# Minibinder design against a glyoxalase-family domain

The target was a glyoxalase/fosfomycin resistance/dioxygenase domain-containing protein from Candidatus Pelagibacterales.

Target sequence: MKGFVMIGTNDLESSAKFYDKLLDIIGLKAIYSDNKRIGYAHRDEDDVEFYVTKPANGDVATCGNGTQVSFSTDSREKVNNFHKVGMDIGGKNEGLPGIRPSGGDVYYAYVRDLDGNKICAYTNSEI

Starting binder: GVTEADVARAQLERRALLEAIRAIKEEAKKLSPEERRRILEVLDEARDAMNKRLGEVLRRYRSQ

All structures and binding outcomes described here were computed by a model, and none was measured.

## Glutamine 11 to arginine

In the binder's first helix, Gln11 hydrogen-bonded to the backbone of target Ile31. Its replacement was predicted to boost binding and became the current lead. Arg11 packed against Ile31 and formed a salt bridge and a backbone hydrogen bond with target Asp46, suggesting that a long, positive side chain suited this acidic loop.

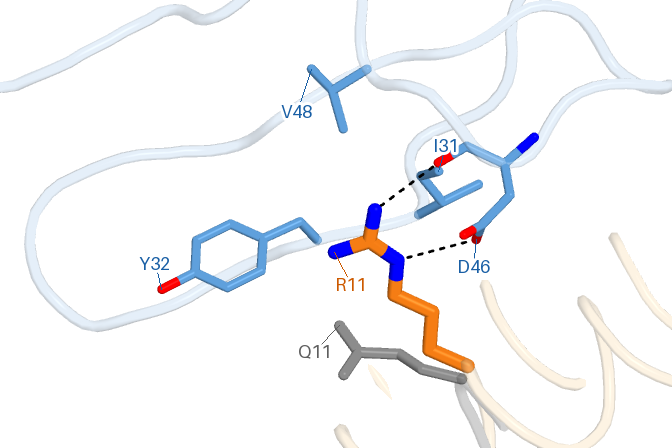
Glutamine 11 (gray) to arginine (orange), with target Ile31, Tyr32, Asp46 and Val48 in blue. Dashes in these pictures mark polar contacts in a single prediction; only those that persist from model to model count as bonds in the text.

## Glutamate 45 to lysine

The binder's own Glu45, in the second helix, had no lasting contact with the target. Reversing its charge was predicted to be harmless but brought no gain, so the current lead stayed. The lysine made no steady contact either.

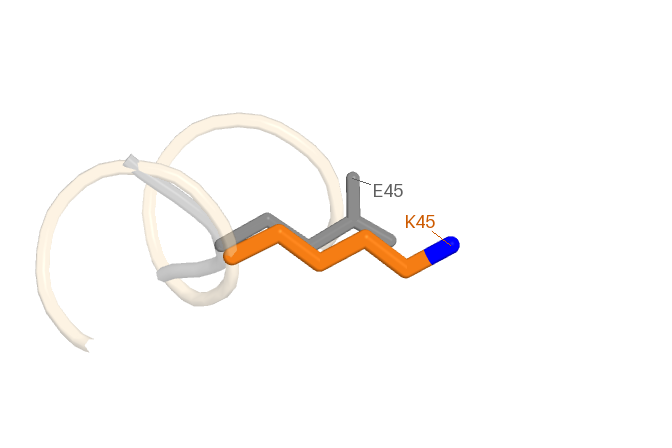
Glutamate 45 to lysine, with no target residue near enough to draw.

## Arginine 22 to lysine, lysine 25 to arginine, arginine 53 to lysine and leucine 54 to histidine

Binder Arg22 grazed target Asp44, Leu54 lay against target Ile31, and Lys25 and Arg53 had no steady partners. Computed binding went up, and all four replacements entered the current lead. Lys22 formed a salt bridge with target Glu45, and Arg25 with Asp44, while His54 stayed on Ile31 and Lys53 remained free. Fuller pairing with the acidic loop may explain the gain, though no replacement was tested alone.

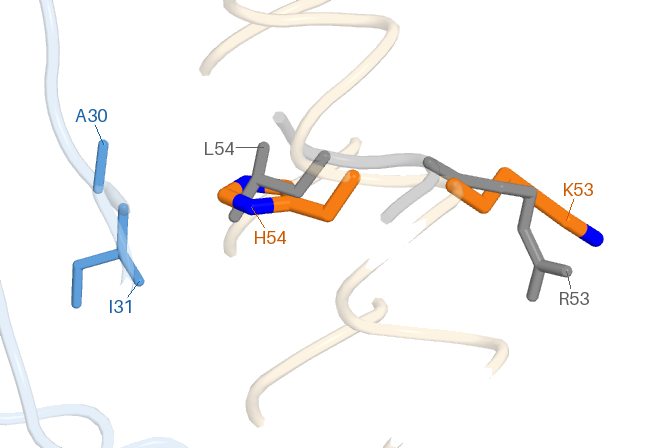
Leucine 54 to histidine and arginine 53 to lysine, with target Ala30 and Ile31.

## Valine 7 to serine, arginine 11 to tyrosine, lysine 22 to leucine and leucine 58 to asparagine

Binder Val7 brushed target Ser33, Arg11 and Lys22 paired with the acidic loop, and Leu58 rested on target Ala30 and Ile31. This variant ranked far lower, and the model could not place it reliably. Losing positive charges and hydrophobic packing together was a plausible cause.

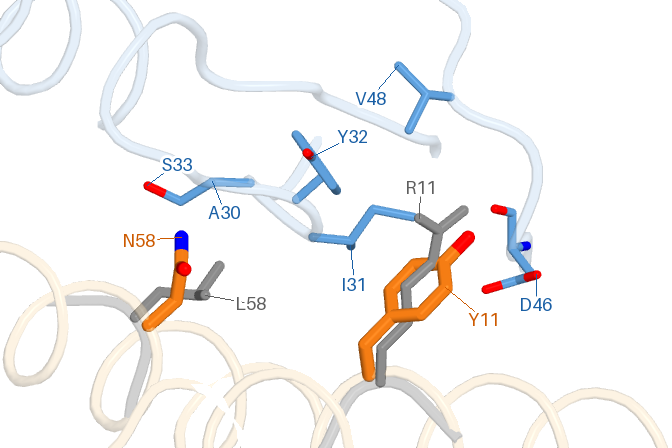
Arginine 11 to tyrosine and leucine 58 to asparagine, overlaid on the earlier pose with target Ala30, Ile31 and Asp46.

## Arginine 11 to glutamine

This round restored the starting residue where binder Arg11 held target Asp46. Computed binding fell sharply. Gln11 returned to the backbone of target Ile31, and the salt bridge from binder Lys22 to target Glu45 also disappeared. Arg11 seemed to anchor the loop for other binder residues.

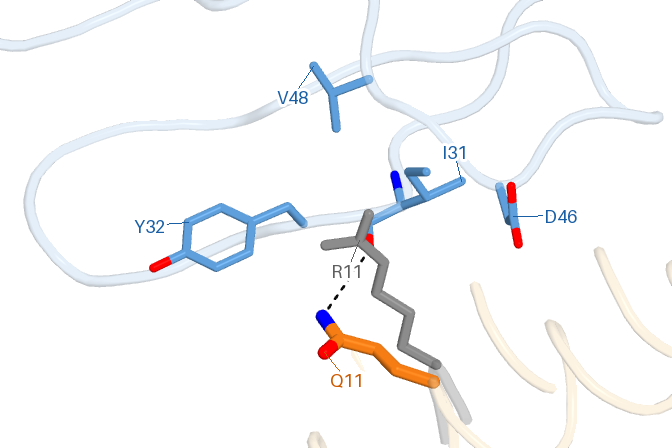
Arginine 11 to glutamine, with target Ile31 and Asp46.

## Leucine 18 to lysine

Binder Leu18 sat against target Asp44 and Glu45. With lysine there, the design was much less likely to bind, by the model. No dependable pose emerged. Despite the nearby acids, this position probably needed leucine's nonpolar packing more than another charge.

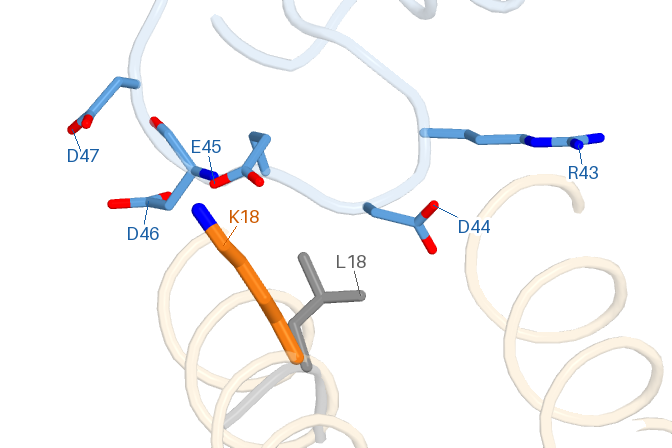
Leucine 18 to lysine, overlaid on the earlier pose with target residues Arg43 to Asp47.

## Asparagine 51 to leucine and leucine 58 to phenylalanine

In the second helix, binder Asn51 touched target Lys29 and hydrogen-bonded to the backbone of target Arg43, while Leu58 covered target Ala30 and Ile31. The pair was predicted to be very harmful, leaving the binder's placement uncertain. Leucine's side chain cannot hydrogen-bond, and phenylalanine may have crowded the target strand.

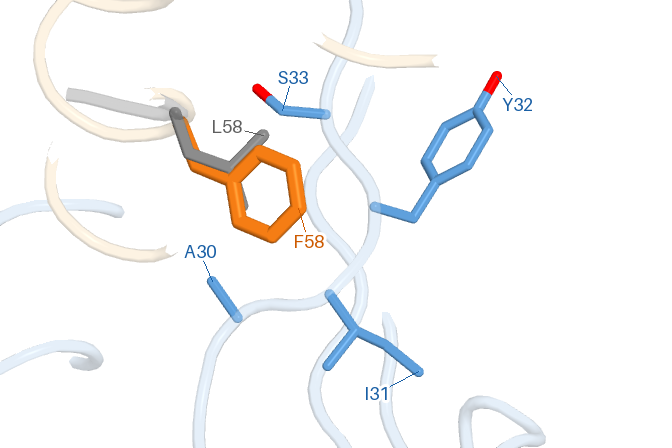
Leucine 58 to phenylalanine, with target Ala30, Ile31, Tyr32 and Ser33.

## Arginine 15 to asparagine

Binder Arg15 lay along target Asp46 and formed a salt bridge with it. The replacement was predicted to diminish binding greatly. The model found no convincing arrangement, perhaps because asparagine offered neither the charge nor the reach.

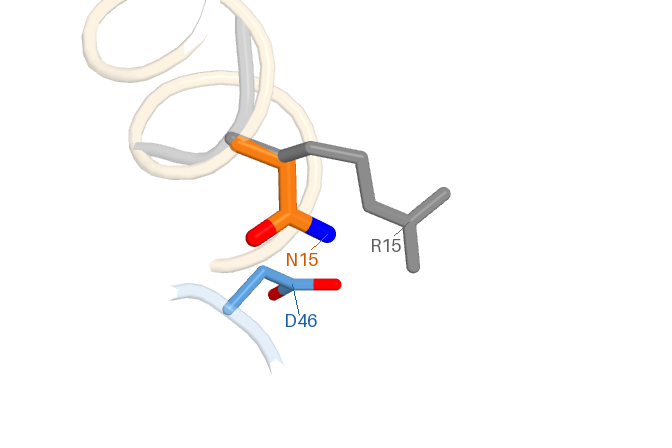
Arginine 15 to asparagine, overlaid on the earlier pose with target Asp46.

## Asparagine 51 to serine and arginine 62 to leucine

Binder Asn51 contacted target Lys29 and Arg43, and Arg62 packed on target Ala16 and Ile38 while pairing with Asp20. The variant ranked much lower. Ser51 lost steady contact, and Leu62 touched target Leu12 and Ile38 but could not pair with Asp20. Binder Lys22 also released target Glu45. Any of these losses could have contributed.

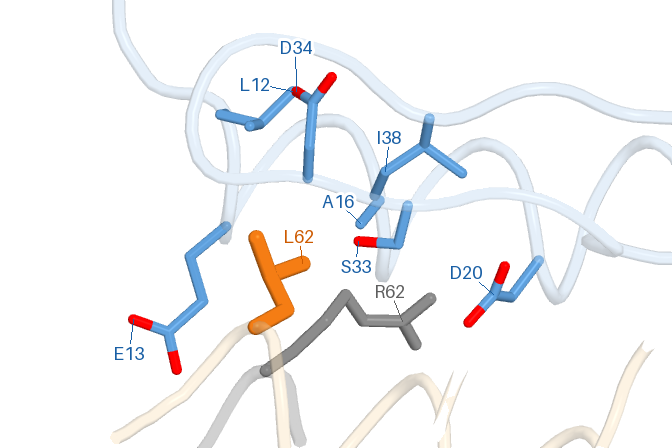
Arginine 62 to leucine, with target Leu12, Ala16, Asp20 and Ile38.

## Arginine 47 to tryptophan

Binder Arg47 formed a salt bridge with target Asp44 and packed against target Arg43 despite their like charges. Computed binding dropped steeply with tryptophan. Trp47 hydrogen-bonded to both residues, but binder Arg25 lost Asp44, and binder Arg14 lost target Ile31 and His42. The charge pairing with Asp44 apparently outweighed any repulsion from Arg43.

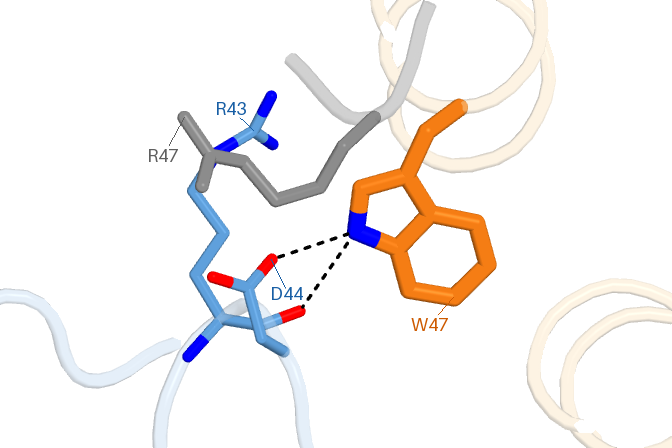
Arginine 47 to tryptophan, with target Arg43 and Asp44.

## Glutamate 19 to lysine

Binder Glu19, in the first helix, had no steady target partner. The variant ranked about level with the current lead, which was kept. Lys19 found no partner either, so extra positive charge seemed of little use without an acid to pair with.

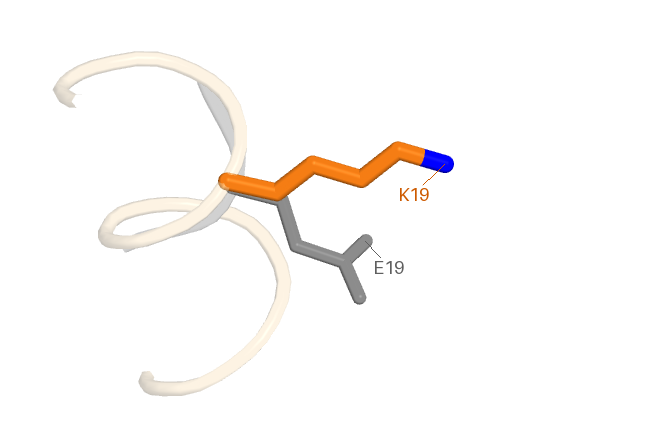
Glutamate 19 to lysine, with no target residue within drawing range.

## Lysine 22 to asparagine and arginine 62 to glutamate

Binder Lys22 and Arg62 formed salt bridges with target Glu45 and Asp20, respectively. By the model, this variant was far less likely to bind. It had no reliable pose. Both bridges became impossible, and Glu62 may have repelled Asp20.

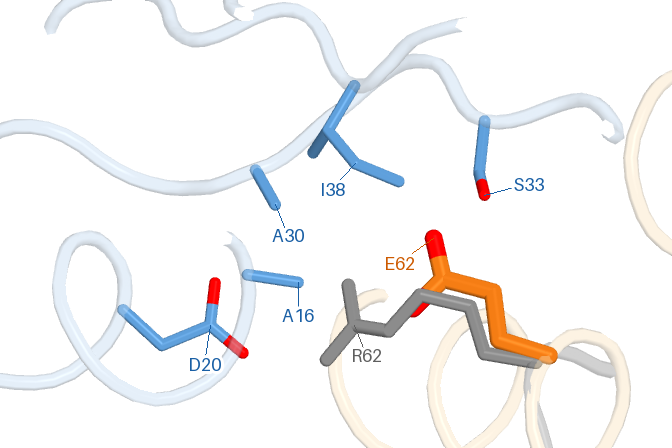
Arginine 62 to glutamate, overlaid on the earlier pose with target Ala16, Asp20 and Ile38.

## Arginine 47 to glutamine and tyrosine 61 to methionine

Binder Arg47 paired with target Asp44, and Tyr61 leaned on target Ser33. Together the replacements were predicted to diminish binding severely. Gln47 still packed against target Arg43 and Asp44, but neither it nor binder Arg25 formed a salt bridge there, echoing the tryptophan round. Met61 only skimmed Ser33 and may have added to the loss.

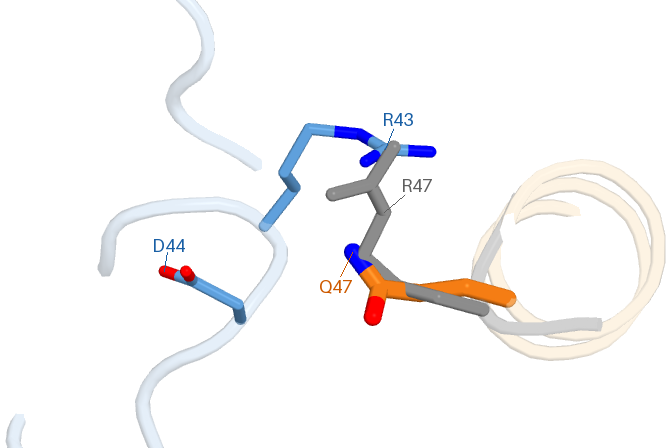
Arginine 47 to glutamine, with target Arg43 and Asp44.

## Arginine 15 to tyrosine

Binder Arg15 supplied both packing and charge to target Asp46. The tyrosine variant ranked lower, though the drop was smaller than with asparagine. Tyr15 kept the packing without the salt bridge, suggesting that a large side chain did part of arginine's job.

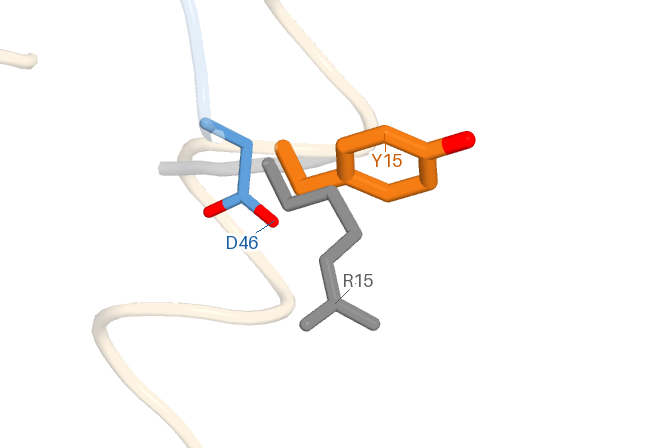
Arginine 15 to tyrosine, with target Asp46.

## Arginine 47 to glutamine and arginine 62 to glutamate

These binder arginines paired with target Asp44 and Asp20, respectively. Computed binding went far down, and the model settled on no clear pose. The second helix had probably lost its charged anchors at both sites.

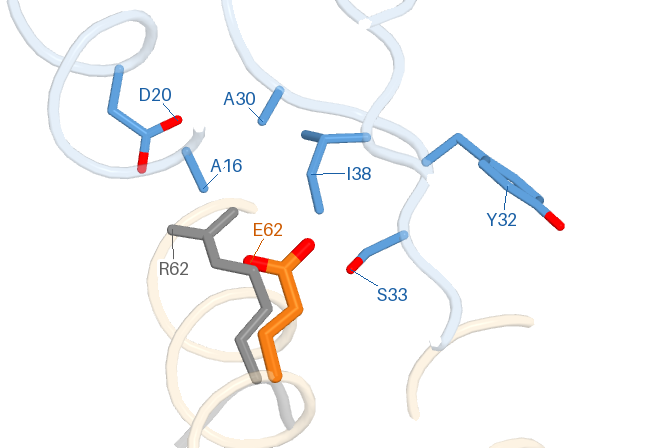
Arginine 62 to glutamate, overlaid on the earlier pose with target Ala16, Asp20 and Ile38.

## Arginine 11 to glutamine and lysine 22 to arginine

In the current lead, binder Arg11 held target Asp46 and Lys22 held target Glu45. Restoring both starting residues was predicted to be strongly harmful. Gln11 bonded to the backbone of target Ile31, while Arg22 reached Asp46 and the backbone of target Asp44. Engaging Asp46 from position 22 apparently could not make up for Arg11.

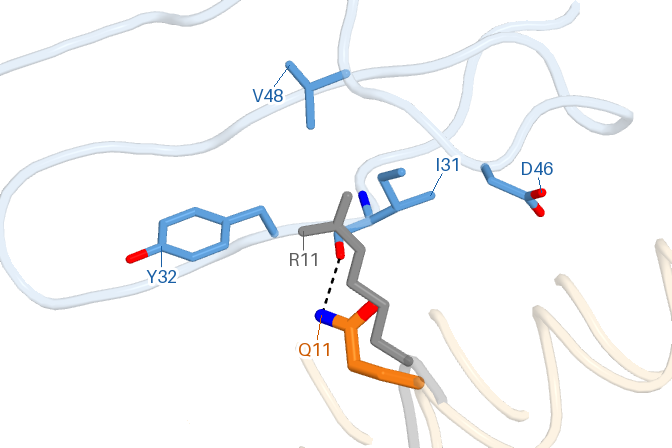
Arginine 11 to glutamine, with target Ile31 and Asp46.

## Arginine 11 to glutamine and histidine 54 to leucine

Binder Arg11 contacted target Asp46, and His54 rested on target Ile31. This combination ranked far below the current lead. Leu54 kept the packing, but Gln11 switched to the Ile31 backbone and binder Lys22 again lost target Glu45. Gln11 alone had done similar damage, so this round said little about position 54.

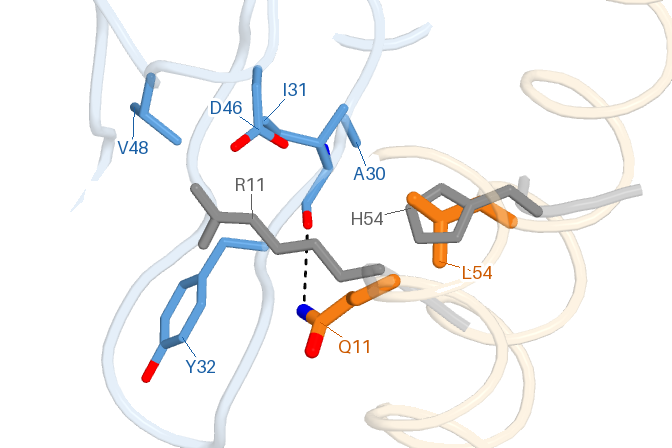
Arginine 11 to glutamine and histidine 54 to leucine, with target Ala30, Ile31 and Asp46.

## Valine 7 to isoleucine and arginine 60 to glutamate

Binder Val7 only just reached target Ser33, and Arg60 had no lasting contact. The pair was predicted to be helpful and joined the current lead. Ile7 packed against Ser33, while Glu60 stayed free. Binder His54 gained a hydrogen bond to the backbone of target Ile31, and Leu58 reached target Tyr32. A closer fit along this strand may have helped, though neither replacement was isolated.

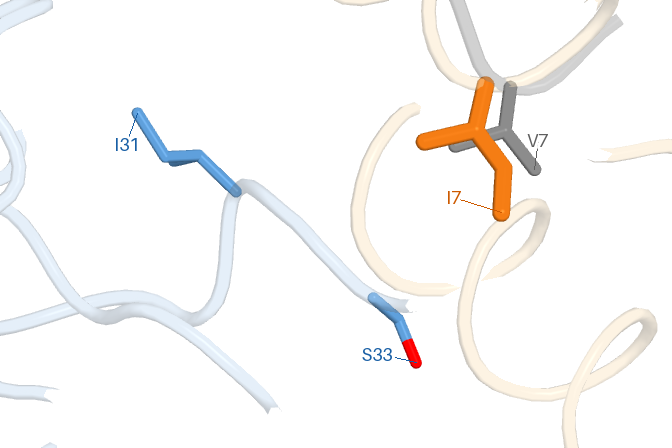
Valine 7 to isoleucine, with target Ile31 and Ser33.

## Arginine 14 to glutamine and arginine 47 to tryptophan

Binder Arg14 packed on target Ile31 and hydrogen-bonded to the backbone of target His42, Arg43 and Glu45, while Arg47 paired with target Asp44. The replacements were predicted to diminish binding drastically, and no trustworthy pose was found. Glutamine probably could not reproduce those backbone bonds, but Trp47 had already been very harmful alone in the model.

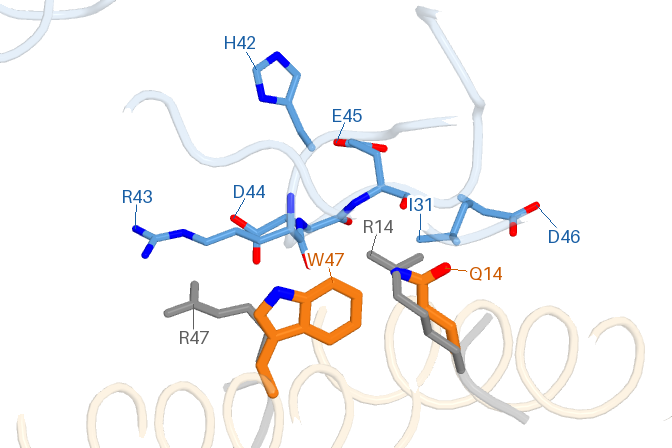
Arginine 14 to glutamine and arginine 47 to tryptophan, overlaid on the earlier pose with target Ile31 and His42 to Asp46.

## The final design and what the target wanted

The best design carried Ile7, Arg11, Lys22, Arg25, Lys53, His54 and Glu60. It ranked far higher than the start, with a confidently predicted interface.

Final binder: GVTEADIARARLERRALLEAIKAIREEAKKLSPEERRRILEVLDEARDAMNKKHGEVLREYRSQ

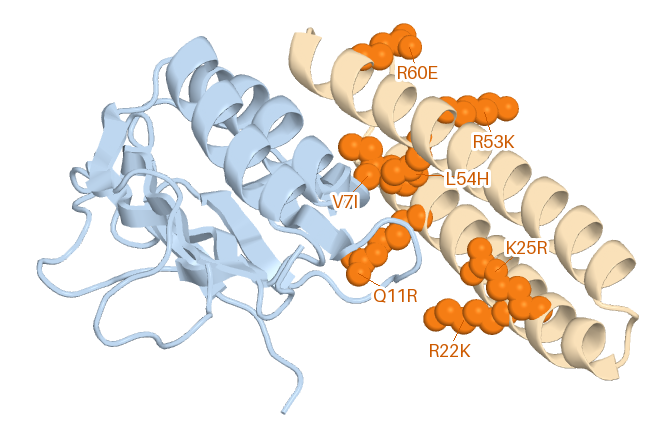
The final complex, with the target pale blue, the binder pale orange and side chains that differ from the start as orange spheres.

The predictions favored long, positive side chains facing the target's acidic loop: binder Arg11 and Arg15 at Asp46, Arg25 and Arg47 at Asp44, and Lys22 at Glu45. Single replacements supported arginine at positions 11, 15 and 47 most directly, and also supported nonpolar Leu18 against the same loop.

Evidence for the other positions came from contacts and combined replacements. Binder Arg14 and Asn51 hydrogen-bonded to the loop's backbone, and Arg62 paired with target Asp20. Binder Ile7, His54, Leu58 and Tyr61 provided packing along the target strand from Ala30 to Ser33.

The predictions argued against neutral residues at binder positions 11, 15 and 47, lysine at 18 and, less certainly, losing the positive charge at 62. Charge reversals away from the interface, at binder positions 19 and 45, brought no computed gain.